Side-chain replacements in a minibinder against a UPF0235 protein

The starting design was a helical minibinder of 90 residues, directed at UPF0235 protein XU11_C0003G0009 from unclassified Candidatus Dadabacteria. The target sequence may represent one domain of that protein.

Target: MSYSKEESEVTIEVQVQPKSSCDEIFGLQNGRFKVKVTAPPEDGKANERLIELIARALGVSKSYVKIVRGETSRIKILKIKGVDRDKLDSFMRRFTN

Starting design: SIDEDFDAFFERYAGERFAGHRGDLQRLAIEFIFAEEFDEDRLAAYNRAIARAFVAGLPESERNRGYQLMTRLYVHFADFIERERARRRQ

Predicted starting complex, target first:
Amino acid sequence: MSYSKEESEVTIEVQVQPKSSCDEIFGLQNGRFKVKVTAPPEDGKANERLIELIARALGVSKSYVKIVRGETSRIKILKIKGVDRDKLDSFMRRFTN
Amino acid sequence: SIDEDFDAFFERYAGERFAGHRGDLQRLAIEFIFAEEFDEDRLAAYNRAIARAFVAGLPESERNRGYQLMTRLYVHFADFIERERARRRQ
Repeated sequence: MSYSKEESEVTIEVQVQPKSSCDEIFGLQNGRFKVKVTAPPEDGKANERLIELIARALGVSKSYVKIVRGETSRIKILKIKGVDRDKLDSFMRRFTN
Repeated sequence: SIDEDFDAFFERYAGERFAGHRGDLQRLAIEFIFAEEFDEDRLAAYNRAIARAFVAGLPESERNRGYQLMTRLYVHFADFIERERARRRQ
């Protein structure tokens, strides 16, 4: 069953590096995830790849991931359904070293 | 007035935990509301400076949470600025 609780949504900030050699979440620095995508930046291609990568990394459907700010910027803010604070905290701990 | 609209925004989305940053946010809002072009990258950069100052006052164990709070506030802040710009472009 899908999550329907109000607390099952988080907001994250990402910095995107397009035209990279791999798709990867490679760091967390001062609250901002650092993300590489192989896709070029134009016509939303990097954005589509970012959404796919984030959804996979957090185990949610792509339709649960939305860019809410910075659609045309390298700095983006995403809202992600189906992820509570505990899950996000656990995910962020993977990058604290 | 723009000051009253900012006060309403601040009370609704920021509140007491961000009181020490009210002045910086208000000055930033006015700058970007009246700017000829809306430079979202510049706004995000200035907001990040405010976020770093806010988080600097928190224990190390709370800093990621502090950034999360500021990121949520920023979405509403940017929306507020865009709405005020739209109102004035009539």

Nothing was assayed, and all structures and effects on binding described here were predicted by a model.

The binder met the target through its third and fourth helices. On helix 3, E40 formed a salt bridge with target R69, D41 hydrogen-bonded to target S73, and R48 paired with target E13. On helix 4, N64 and Q68 lay against a target helix at M92 and L88, and Y67 covered the target's N30–G31 loop. The binder's T71, Y74 and V75 gathered around I77 on a target strand, while its A78, D79 and E82 met target R69. Each design was made from the running best, initially this starting design, and compared with it.

1. D79Q replaced a helix 4 aspartate that formed a salt bridge with target R69. The variant was predicted to bind the target far worse, and it could not be placed reliably. Glutamine can hydrogen-bond but carries no charge, so the result suggested that the ion pair mattered despite the other acids nearby.

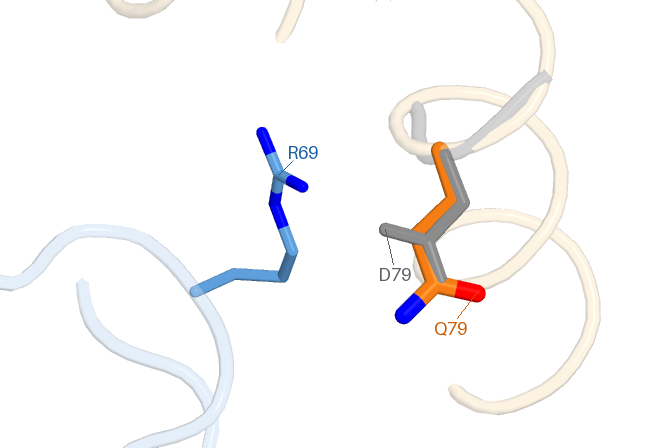
D79Q near target R69, overlaid on the earlier pose, with the old side chain gray, the new one orange and target residues blue. Throughout, dashed lines are the polar contacts of just the one model drawn; the text counts only contacts that most of the models share.

2. Y67T and A78S altered two helix 4 residues, the tyrosine covering target N30 and G31 and the alanine resting against target R69. Predicted binding strength was far lower than for the running best, with no dependable pose. Loss of the ring, added polarity at position 78, or both could have been responsible.

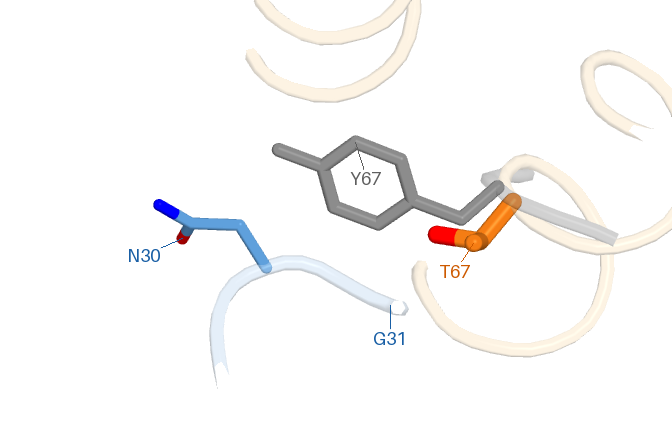
Y67T beside target N30 and G31, superposed on the earlier pose.

3. Y74S exchanged the helix 4 tyrosine that lay against target I77 for serine. This variant was expected to bind much less tightly than the running best, and its position on the target was uncertain. A small polar side chain probably left the hydrophobic isoleucine poorly covered.

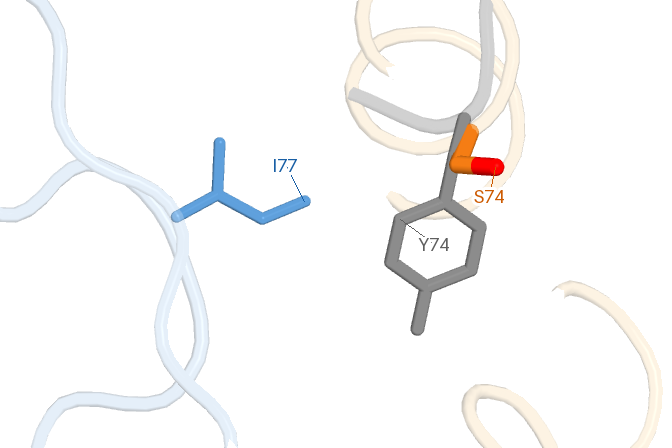
Y74S and target I77, with the variant set on the earlier pose.

4. Y67S and Y74V removed both the ring over the target's N30–G31 loop and the ring against target I77. After these replacements, the modelled binder held the target more loosely than the running best did, and no clear pose emerged. The decline was smaller than with Y74S alone, perhaps because valine kept some nonpolar surface, although neither replacement was isolated.

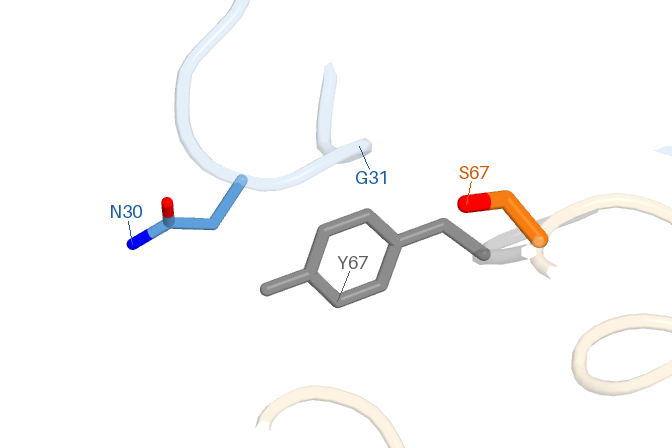
Y67S near target N30 and G31, overlaid on the earlier pose.

5. Y67L put leucine in place of the tyrosine covering target N30 and G31. In the prediction, this seemed unfavorable to binding, and the new contacts could not be established. Hydrophobicity alone was apparently insufficient. Glycine leaves the backbone accessible, and a flat ring may lie on it better than a branched chain.

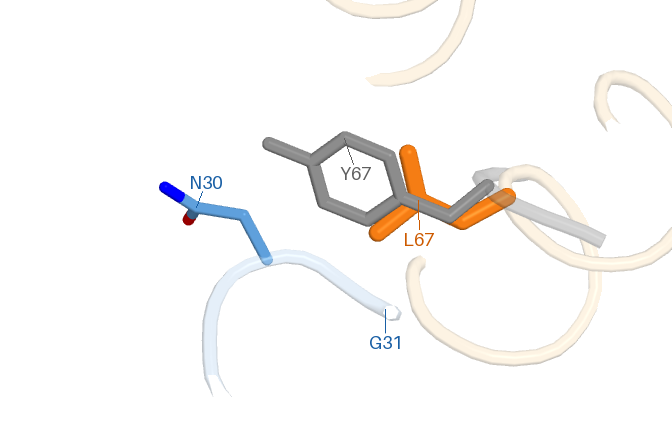
Y67L with target N30 and G31.

6. R48Y was combined with Y67N. The helix 3 arginine had paired with target E13, hydrogen-bonded to the backbone of target N30 and lain against the like-charged target R32, while Y67 had covered the adjoining loop. The computed outcome was a large loss of binding, without a trustworthy pose. The design gave up both a charge and the ring at position 67, and their effects could not be separated.

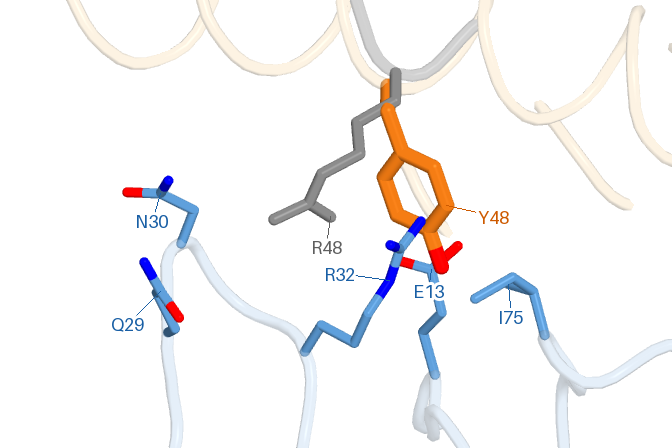
R48Y among target E13, Q29, N30, R32 and I75, superposed on the earlier pose.

7. R48E reversed the charge of the binder residue lying between target E13 and R32. The variant was predicted to bind worse, and its placement remained unresolved. Glutamate could in principle pair with R32, but in this design that apparently did not make up for losing the salt bridge to E13.

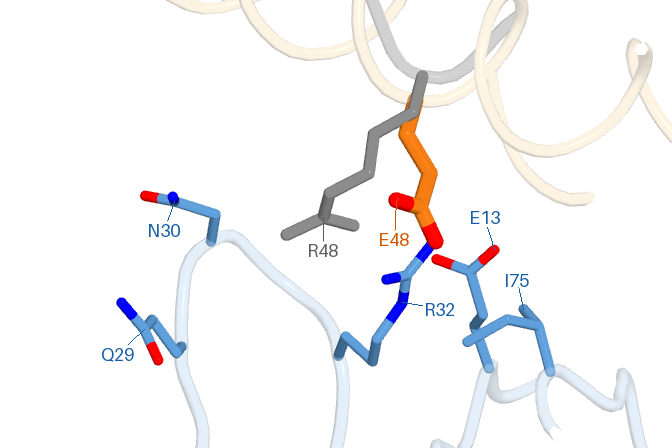
R48E set on the earlier pose, with target E13, Q29, N30, R32 and I75.

8. E40K replaced the helix 3 glutamate that paired with target R69 and hydrogen-bonded to the backbone of target G70. Computed binding strength fell far below that of the running best, and no reliable arrangement was found. Lysine presumably turned attraction to R69 into repulsion, in keeping with the result for D79Q.

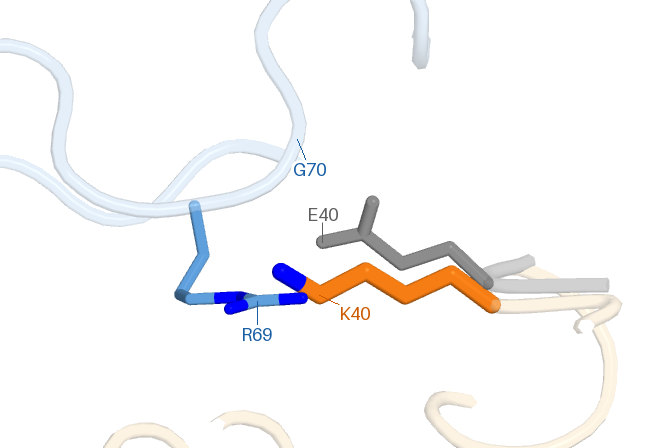
E40K near target R69 and G70, overlaid on the earlier pose.

9. N64L substituted leucine for the helix 4 asparagine that touched target M92. The variant was expected to bind far more tightly, and it became the running best. Leucine kept the M92 contact and also reached target L28. Elsewhere, binder Q68 gained a hydrogen bond to target D89, and binder T71 met target T11 and I12. A nonpolar side chain probably suited the methionine and leucine better than an amide did, and may have seated the helix more closely.

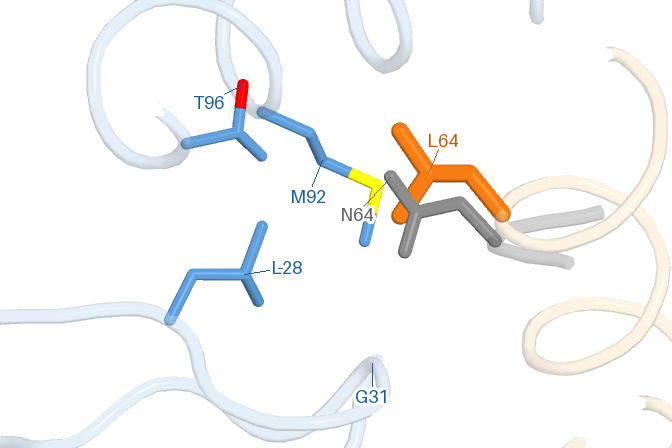
N64L with target L28, G31, M92 and T96.

10. F38A shortened a binder loop residue that grazed target R69, and R48W replaced the arginine engaging target E13, R32 and the backbone of Q29 and N30. After both replacements, the binder was predicted to hold on much more loosely than the running best did. A38 made no lasting contact. W48 lay against N30 and R32 and kept the N30 hydrogen bond, but lost the links to E13 and Q29. Binder L64 newly reached target R93 and T96, and binder R65 paired with target D86. The lost interactions may have outweighed these, or removing F38 may have weakened the binder's own packing.

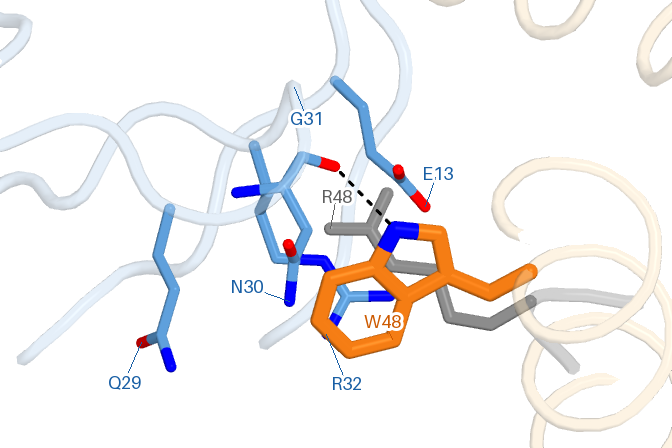
R48W among target E13, Q29, N30, G31 and R32.

11. R48E was tested again, now alongside L64, replacing the arginine that paired with target E13 and abutted target R32. Here it seemed inconsequential for predicted binding and was not retained. E48 formed a salt bridge with R32 and a hydrogen bond to target N30, which binder R52 now also touched. One ion pair had apparently been traded for another. The contrast with design 7 suggested that an interface strengthened by L64 could accommodate the exchange.

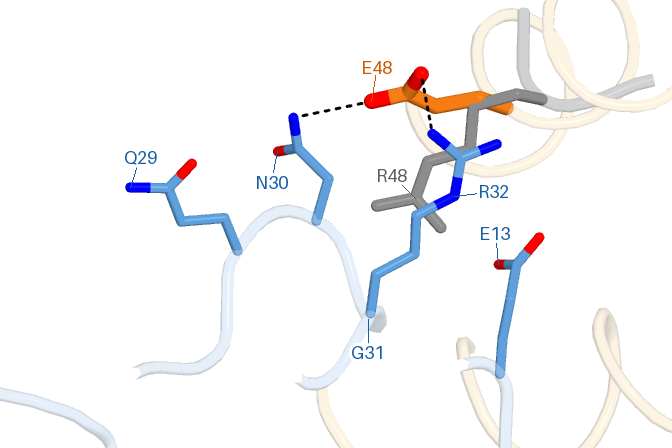
R48E with target E13, Q29, N30, G31 and R32.

12. A78E placed glutamate at the helix 4 position that rested against target R69. The modelled outcome was a large loss of binding, and the complex had no well-defined pose. Although the charge complemented arginine, the longer side chain may have lacked room, or crowded the binder's acids already around R69.

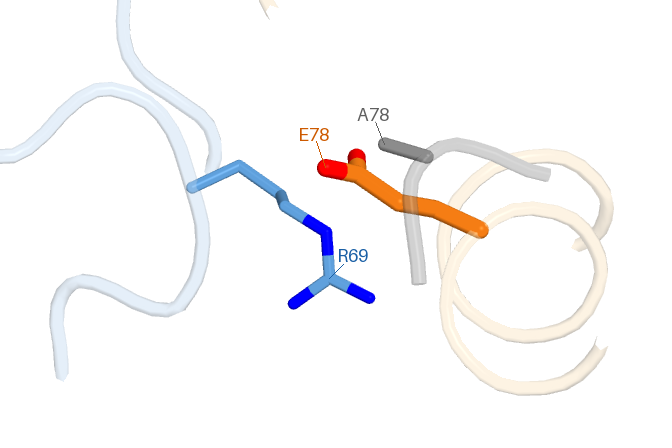
A78E beside target R69.

13. A44L enlarged a helix 3 alanine that had no persistent contact with the target. The variant was predicted to bind better and became the running best, carrying L64 with it. Leucine reached target I75, probably covering hydrophobic surface that alanine was too short to meet. Binder E40 and R48 gained packing against target R69 and E13, respectively, although E40 lost its hydrogen bond to target G70.

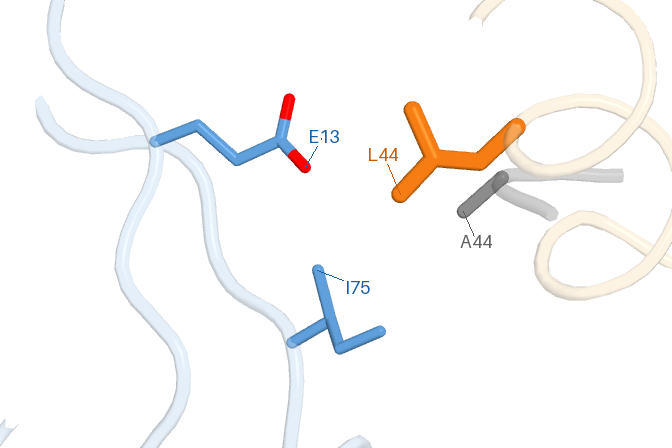
A44L with target E13 and I75.

14. Y67K and A78Y replaced the tyrosine over target N30 and G31 and the alanine against target R69. Expected binding strength was far lower than for the running best, and the binder could not be positioned with confidence. Either the missing ring at 67 or the added bulk at 78 could have contributed, as designs 5 and 12 suggested.

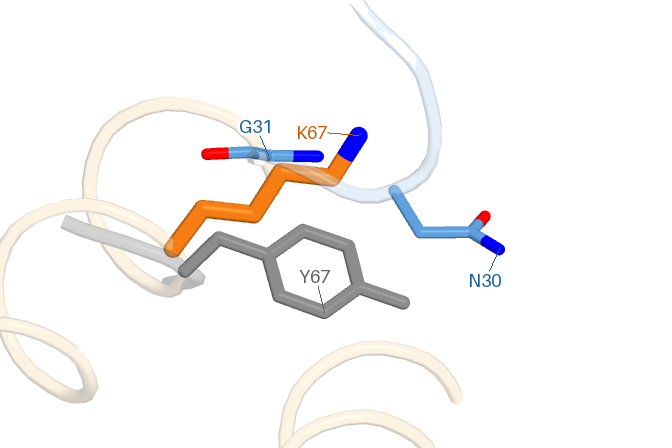
Y67K near target N30 and G31, superposed on the earlier pose.

15. R72Y replaced a helix 4 arginine that by then only brushed target T11. The variant was computed to bind about as tightly as the running best and was not retained. Y72 made a hydrogen bond with T11 involving backbone, and binder L64 reached target R93. These additions brought no evident benefit, suggesting that position 72 was peripheral.

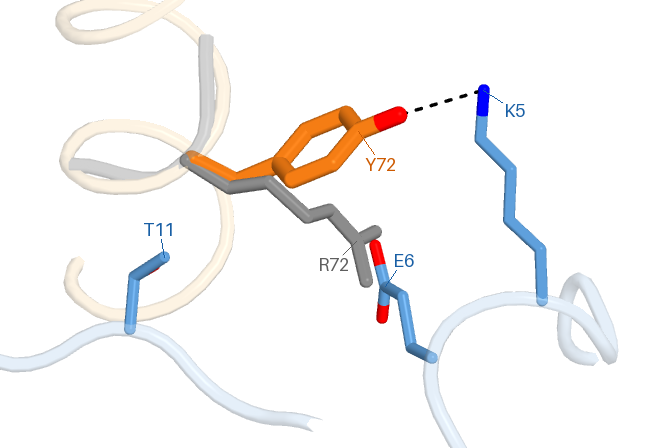
R72Y with target K5, E6 and T11.

16. Y67W enlarged the ring over target N30 and G31, and R72E reversed the charge of the residue skimming target T11. After these replacements, the binder was predicted to hold on more tightly, and it became the running best. W67 covered the same loop, and E72 still scarcely met T11. Binder L44 gained contact with target E13 and binder L64 with target R93, while binder Q68 lost its hydrogen bond to target D89. The broader ring may have covered the loop better, or glutamate may have suited the basic surface around target R85, but neither replacement was tested alone.

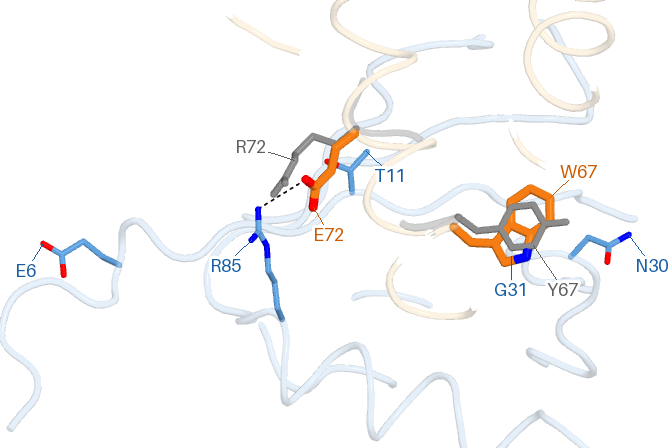
Y67W and R72E with target E6, T11, N30, G31 and R85.

17. L69S replaced a leucine on binder helix 4 that made no sustained target contact. It seemed to make little difference to predicted binding and was not retained. Serine likewise stayed clear of the target, which probably explained the tolerance. Binder Q68 regained its hydrogen bond to target D89, and binder R65 no longer sat close to the like-charged target R85, without evident benefit.

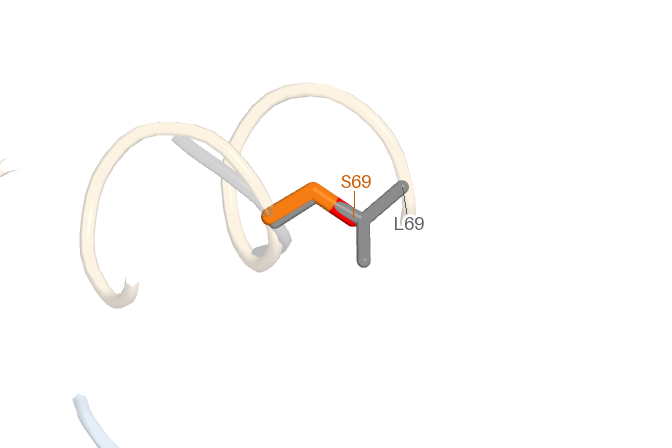
L69S on the binder, with no target residue close enough to be drawn.

Design 16 was the best overall, carrying A44L, N64L, Y67W and R72E. It was predicted to bind far better than the starting design, and its interface was modelled with confidence.

Final design: SIDEDFDAFFERYAGERFAGHRGDLQRLAIEFIFAEEFDEDRLLAYNRAIARAFVAGLPESERLRGWQLMTELYVHFADFIERERARRRQ

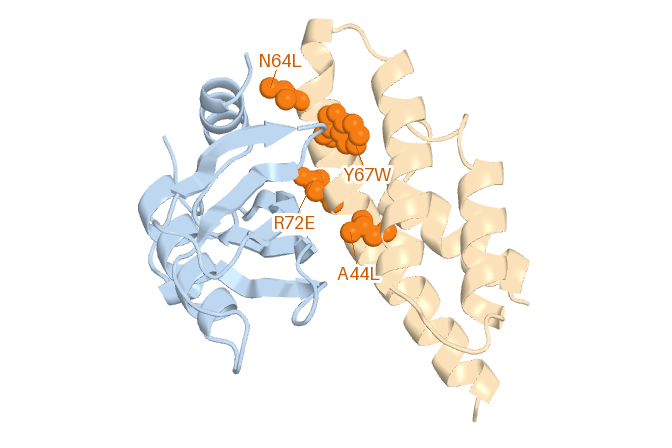
The final complex, with the target pale blue, the binder pale orange and side chains differing from the start shown as orange spheres.

Taken together, the predictions favored nonpolar coverage of the target, bordered by complementary charges. Leucine at binder position 64, against target M92, gave the largest improvement, and leucine at 44 added contact with target I75. An aromatic ring was preferred at 67, over the target's N30–G31 loop, with tryptophan favored in combination with E72. Tyrosine was favored at 74, where it surrounded target I77 together with the binder's untested T71 and V75.

Around target R69, the predictions favored acids at binder positions 40 and 79 and the small alanine at 78. The binder's E82 also paired with R69 but was never varied. Position 48 suited arginine, paired with target E13, or, once L64 was present, glutamate paired with target R32. Binder positions 69 and 72 tolerated the replacements tried. The predictions argued against neutralizing or reversing the acids facing R69, enlarging residue 78, or removing the rings at 67 and 74. Aromatic residues at 48 also fared poorly, though only ever alongside a second replacement.